The starting design is a 113-residue nanobody modelled against the flagellar protein FliS from Rhodospirillaceae, where it sits on a mostly helical surface.

Target sequence: MNHSQRASAAYRTASMTVPPLHAVVMLYDGVLVRVRNAGLAAEQGDWARQFEEITRAIDLLRGLLSALDYDRGGDVARRLQQTYEANMKALMRSAGRPEALAMSHRIEDGLRQLRNAWAQIAGVPESPSLRAVG

Starting nanobody: QVQLVESGGGLVQPGRSLRLSCAASGYTFSEYAVAWYRQAPGKQRELVASIYISGTTSYADSVKGRFTISRDNGKNTVYLQMNSLKPEDTAVYYCNVLGSQYWGQGTQVTVSS

Modelled complex:
Amino acid sequence: MNHSQRASAAYRTASMTVPPLHAVVMLYDGVLVRVRNAGLAAEQGDWARQFEEITRAIDLLRGLLSALDYDRGGDVARRLQQTYEANMKALMRSAGRPEALAMSHRIEDGLRQLRNAWAQIAGVPESPSLRAVG
Amino acid sequence: QVQLVESGGGLVQPGRSLRLSCAASGYTFSEYAVAWYRQAPGKQRELVASIYISGTTSYADSVKGRFTISRDNGKNTVYLQMNSLKPEDTAVYYCNVLGSQYWGQGTQVTVSS
């Protein structure tokens, strides 16, 4: 199974409970919106909103994590698990910190690269980084 | 697998004070951002106050100046001091750590004449 086939298998399941690749891209887009909003809230000192947006981002990442098929996805599924867990920890560590905007940008950039890789496989348009301009 | 226990609620008259306590098994509170939430009948649970690892605190506008969140790391306990209570503060109050899906039973606060 090549890299693209293994990546597809990480979310394409033998069961009806794993969403199709378009749904995976949509979940990534949801996470990206929450992470961006958390960073903007932190920039404004709105820590209550940052807390809420981080919570929503973590819930979506847990959805992505719970849908992984380790038997079919193999090492790709395990690496995705590690990536999602690392991003959840980074989000939690950003809460209430003055450098949270920069931390959110790094999280967003990494997840956007993954989102666009999934989008290529699924035939969904790419989403450019909004902060990369300039 | 983890457990959160809220306590200190009760029935009080408007203008009075209550102090809520939050204890947990399976968490070391000094390692997490911790928040108090409340849920009134028929409403969604709302964030009330947060305390972060850094010690930074934040509050919903409806409680600023009246409520104070604090943490005692030696006792592994988070508190919510609620002063100048109003009928609008009537709710079940919950604590939780950032990132947790587990909720305790909460503690009822009722502010009524």

Residues are numbered sequentially along each chain, not by an antibody scheme. The target's Phe51 is surrounded by the binder's Ala33 and Ala35 in CDR1, Leu47 in the framework, Ser50 and Tyr52 in CDR2, and Leu98 in CDR3. CDR2 also lies against target Trp47, while CDR3 reaches target Arg62. All structures and binding effects here are computed rather than measured, and may be mistaken.

## Design 1: L98P

Checked in silico, L98P looks like a large downgrade from the starting design. Leu98 in CDR3 nestles against the target's Phe51, Ile54, Thr55 and Met92, whereas the proline variant cannot be placed reliably. Proline probably reaches less of this largely nonpolar patch and may distort the backbone.

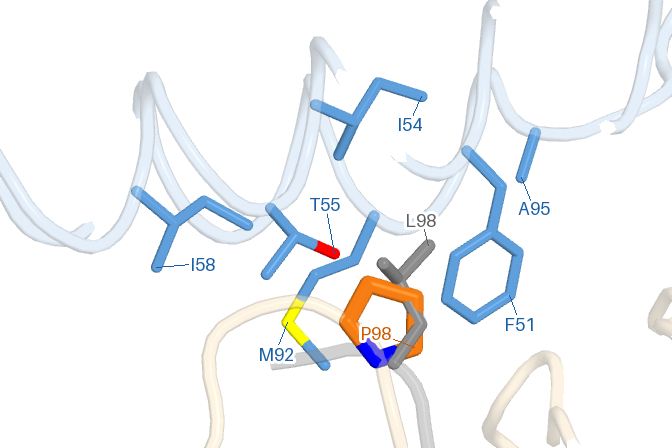
L98P, with the old side chain in gray, the new one in orange, and target Phe51, Ile54, Thr55, Ile58, Met92 and Ala95 in blue. Only one of the repeated predictions is pictured each time, with dashes for its possible hydrogen bonds; the text follows the consensus of the predictions, so the two can differ.

## Design 2: L98F

Following L98F, the complex is predicted to be far less stable. Phenylalanine keeps the position hydrophobic, yet leucine's contacts give way to an uncertain binding geometry. Shape therefore seems to matter as well as hydrophobicity.

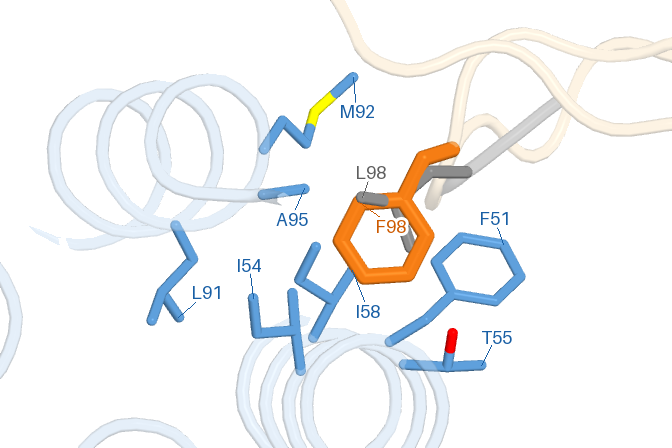
L98F among target residues including Phe51, Ile54, Thr55 and Met92.

## Design 3: A33P

Here A33P lowers predicted binding. Ala33 in CDR1 rests against target Phe51, and with proline no dependable arrangement emerges. Although fairly small, proline removes a backbone NH and restricts the chain, which may disturb this contact.

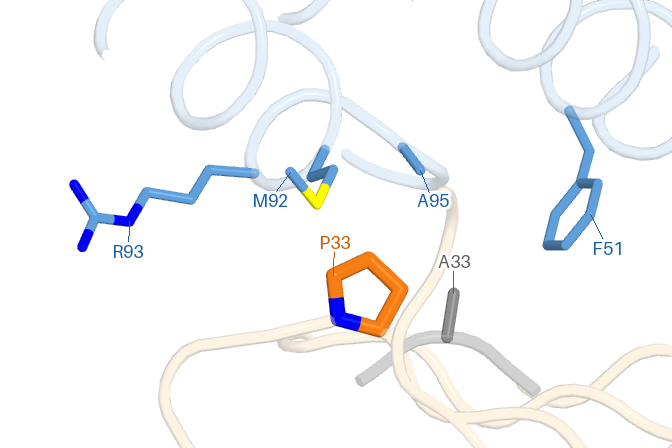
A33P near target Phe51, Met92, Arg93 and Ala95.

## Design 4: S50N

The S50N variant's modelled binding falls far short of the current lead, still the starting design. Ser50 in CDR2 borders target Phe51, while the variant has no clear placement. A larger polar amide may be hard to accommodate beside the ring.

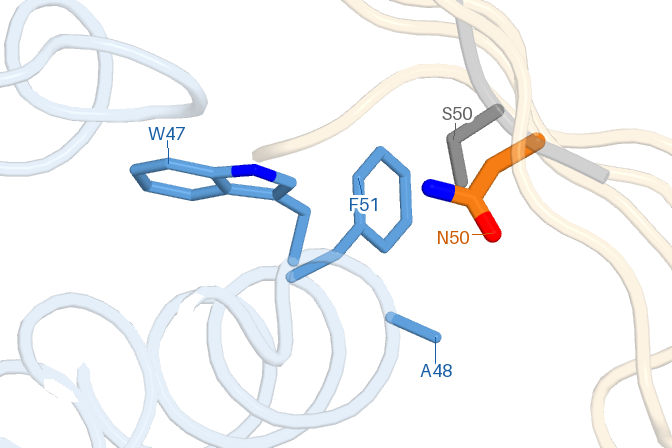
S50N beside target Trp47, Ala48 and Phe51.

## Design 5: Y52F

In the modelled complex, the Y52F variant binds more favorably than the current lead. Tyr52 in CDR2 contacts the target's Trp47, Phe51, Ala95 and Gly96, and hydrogen-bonds to the Trp47 backbone. Phenylalanine gives up that bond but keeps all four neighbors, and binder Ser58 gains a hydrogen bond to the backbone of target Ala48.

The ring thus appears to be the useful part in this nonpolar setting, and removing the hydroxyl may let CDR2 settle more comfortably. Y52F is carried forward.

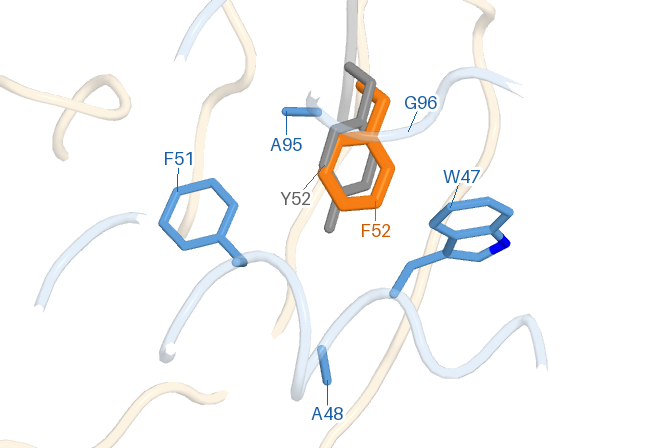
Y52F with target Trp47, Ala48, Phe51, Ala95 and Gly96.

## Design 6: S100D

For the new lead, S100D is predicted to be an affinity-reducing swap. Ser100 in CDR3 only grazes target Arg62, and aspartate does no more despite its complementary charge. Elsewhere, binder Leu47 loses contact with target Glu52, and binder Ser58 loses both its contact with target Trp47 and its bond to Ala48. These distant losses suggest a shift in how the nanobody sits.

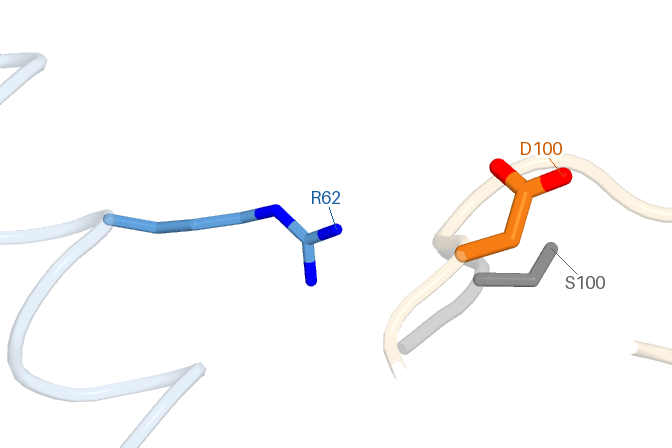
S100D near target Arg62.

## Design 7: S54Y

On computation, S54Y looks like a severe downgrade. Ser54 in CDR2 just brushes target Gly96, and the tyrosine variant finds no convincing fit. There may be too little room for a ring beside this target loop.

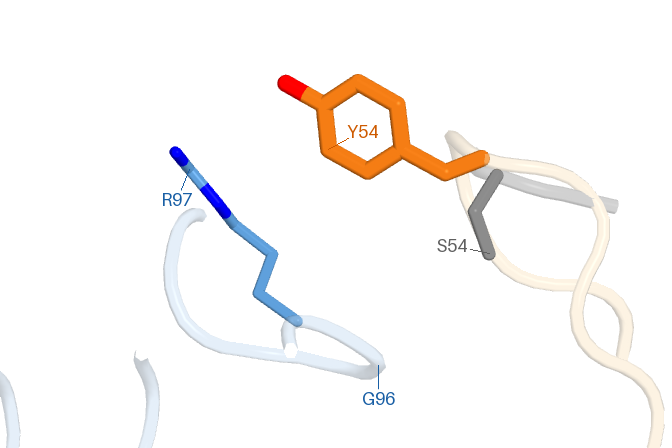
S54Y beside target Gly96 and Arg97.

## Design 8: V34I

After V34I, the modelled complex is less stable. Valine and isoleucine at this CDR1 position both make only marginal contact with target Phe51, so the contacts do not explain the loss.

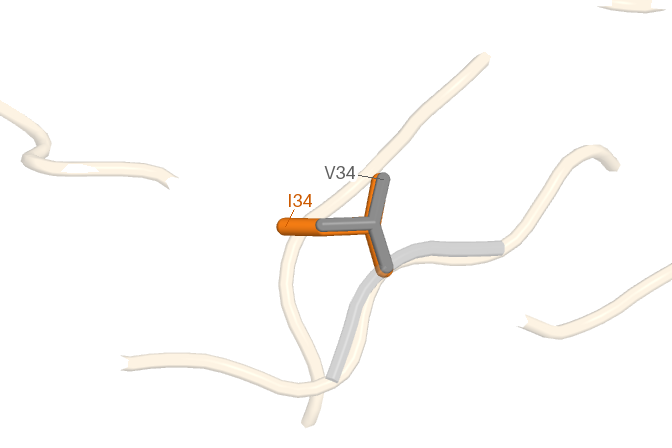
V34I, with no target residue close enough to be drawn.

## Design 9: V34N

Here V34N sharply lowers expected binding. Val34 hardly meets target Phe51, yet asparagine leaves the binding mode unresolved. Since isoleucine also fares worse, valine's size and nonpolar character may support the nanobody's own fold between Ala33 and Ala35.

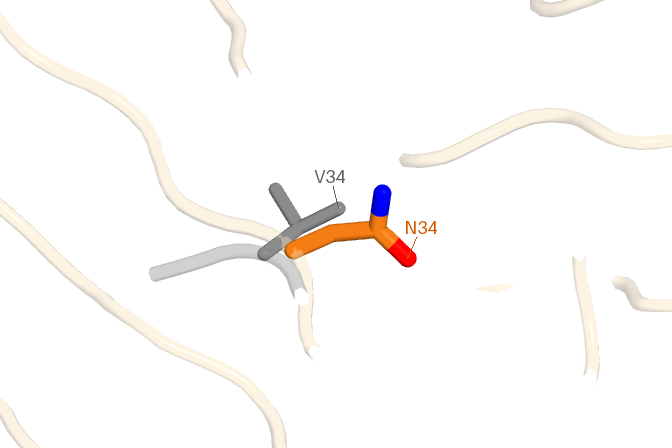
V34N, with no target residue near enough to appear.

## Design 10: G99Y

In predicted binding, G99Y greatly underperforms the current lead. Gly99 in CDR3 hydrogen-bonds through its backbone to target Arg62, while the variant yields no trustworthy contacts. That bond may depend on a backbone shape or close approach that glycine allows.

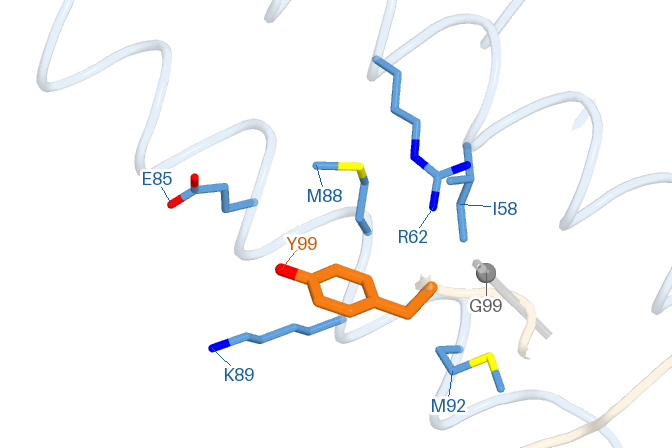
G99Y among target residues including Ile58, Arg62, Met88 and Met92.

## Design 11: A33R

Modelled with the target, the A33R variant binds far less favorably than the current lead. Alanine's compact contact with target Phe51 gives way to an ill-defined complex. A long, charged side chain probably crowds a site suited to a methyl group.

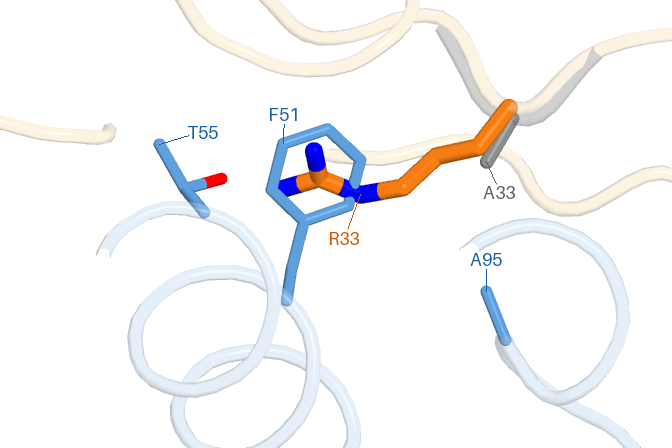
A33R laid onto the earlier design's pose, with target Phe51, Thr55 and Ala95.

## Design 12: L98H

For the binder in this complex, L98H is computed to be strongly affinity-reducing. Leucine's fit against the patch around target Ile54 and Met92 has no reliable counterpart in the variant. Histidine is both flat and polar, so it likely mismatches the site in shape and chemistry.

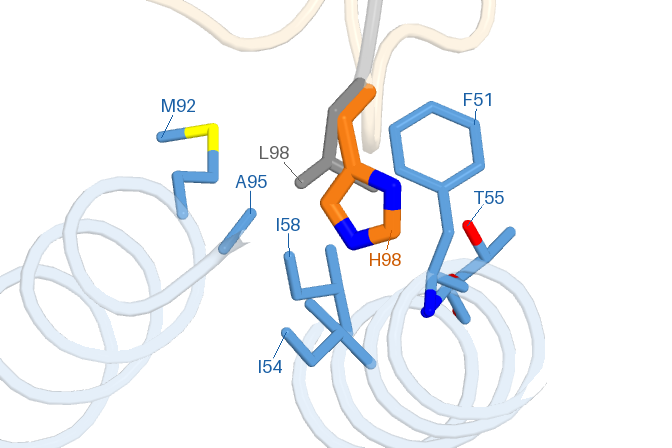
L98H with target Phe51, Ile54, Thr55, Ile58, Met92 and Ala95.

## Design 13: S58K

Tested in silico, S58K looks like a major downgrade. In the current lead, Ser58 in CDR2 touches target Trp47 and Ala48 and hydrogen-bonds to the latter's backbone. With lysine the nanobody's position is uncertain, plausibly because a long side chain obstructs a close approach.

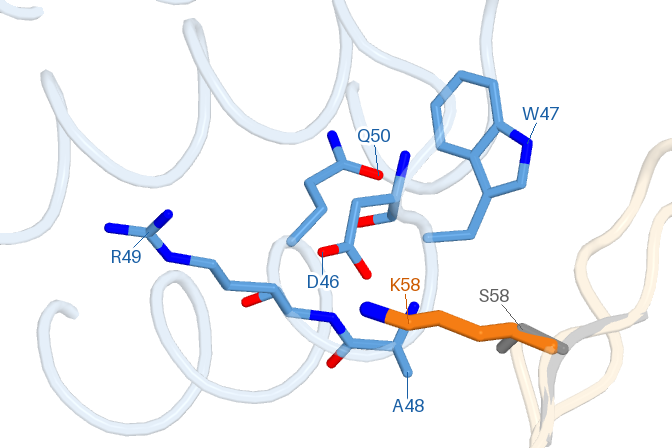
S58K laid onto the earlier design's pose, with target Asp46, Trp47, Ala48, Arg49 and Gln50.

## Design 14: S58G

Following S58G, the complex is predicted to be much more stable. Glycine gives up serine's hydrogen bond and only skims target Trp47 and Ala48, so the contacts alone do not explain the gain.

One reading, consistent with the lysine result, is that space is tight here and removing the side chain lets the surrounding interface seat better. Added backbone freedom could also contribute. S58G joins Y52F in the current lead.

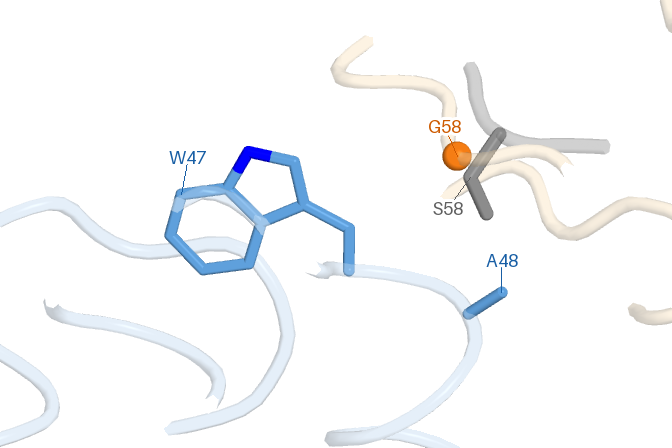
S58G beside target Trp47 and Ala48.

## Design 15: G99W

Here G99W lowers predicted binding by a wide margin. Glycine's backbone bond to target Arg62 can no longer be assigned, because the variant has no settled orientation. As with tyrosine, a bulky ring seems incompatible with this part of CDR3.

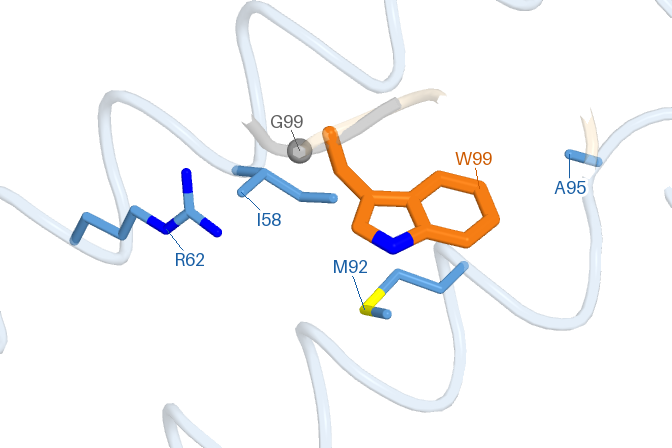
G99W near target Ile58, Arg62, Met92 and Ala95.

## Design 16: F52L

The F52L variant's computed binding trails far behind the current lead. Phe52 spans the target's Trp47, Phe51, Ala95 and Gly96, whereas leucine gives no credible placement. Both tyrosine and phenylalanine make these contacts, suggesting that a broad aromatic ring is needed.

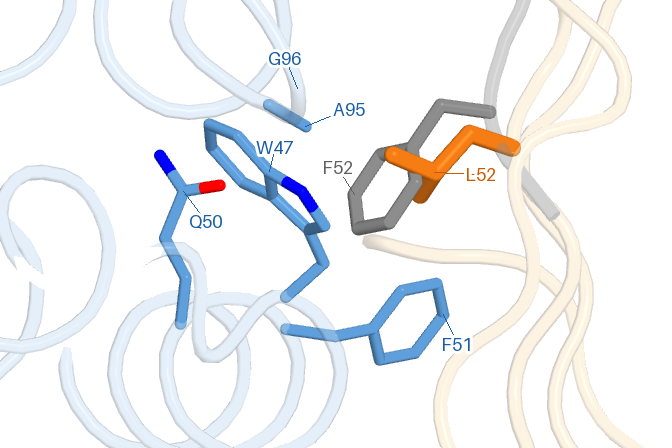
F52L with target Trp47, Gln50, Phe51, Ala95 and Gly96.

## Design 17: L98Y

In the computed complex, the L98Y variant binds much less favorably than the current lead. In that lead Leu98 contacts target Phe51, Ile54 and Met92, but with tyrosine the interface is in doubt. Together with phenylalanine and histidine, this suggests that the patch suits a branched aliphatic side chain better than a ring.

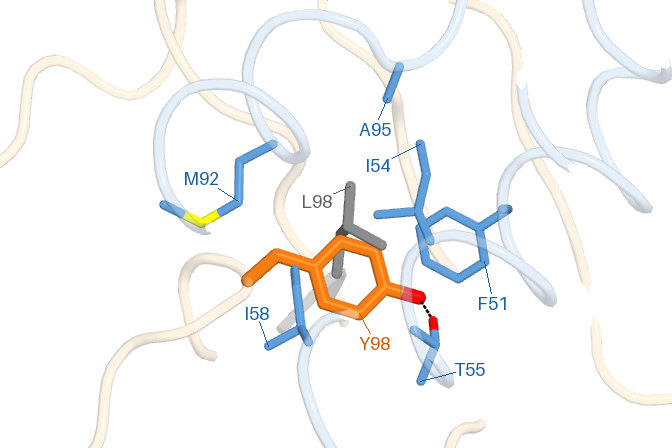
L98Y among target Phe51, Ile54, Thr55, Ile58, Met92 and Ala95.

## Design 18: A35V

For the bound nanobody, A35V is expected to be a heavily affinity-reducing swap. Ala35 in CDR1 touches target Phe51, and the valine variant cannot be positioned with confidence. Even two extra carbons may overfill the space around that ring.

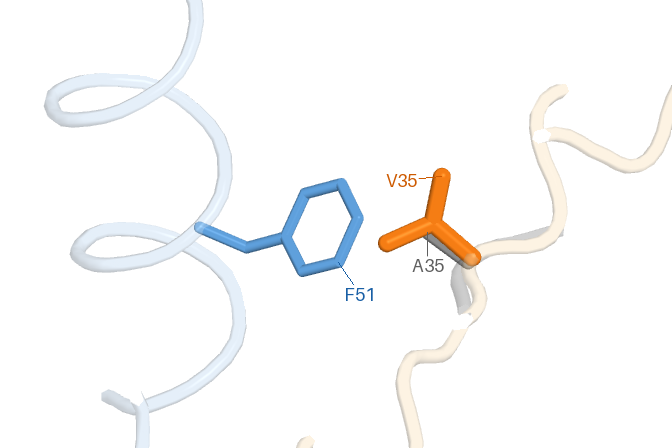
A35V laid onto the earlier design's pose, with target Phe51.

The best design overall carries Y52F+S58G. It is predicted to bind far better than the starting design, and its interface is modelled with confidence.

Final nanobody: QVQLVESGGGLVQPGRSLRLSCAASGYTFSEYAVAWYRQAPGKQRELVASIFISGTTGYADSVKGRFTISRDNGKNTVYLQMNSLKPEDTAVYYCNVLGSQYWGQGTQVTVSS

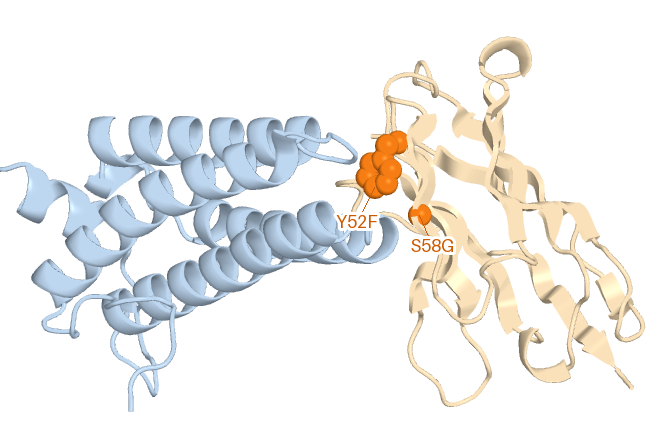
The whole final complex, with the target in pale blue, the binder in pale orange, and the Y52F+S58G swaps as orange spheres.

Against this face of FliS, the predictions favor a binder that encloses target Phe51 without crowding it. The binder's small Ala33, Ala35 and Ser50 line that site, together with Leu47. Position 52 does best with phenylalanine, which bridges target Trp47 and Phe51, and position 98 with leucine, which reaches target Ile54 and Met92. Binder Thr56 and Gln101 add contacts with target Trp47 and Arg62 respectively, though they, like Leu47, are not varied here.

The predictions also favor glycine at binder position 58, glycine at 99 with its backbone bond to target Arg62, and valine at 34. They disfavor added bulk at 33, 35, 50, 54, 58 and 99, proline at 33 or 98, aromatic rings at 98, leucine at 52 and aspartate at 100. Both retained swaps give up a hydrogen bond, so a close, uncrowded fit appears to count for more on this surface than keeping every polar contact.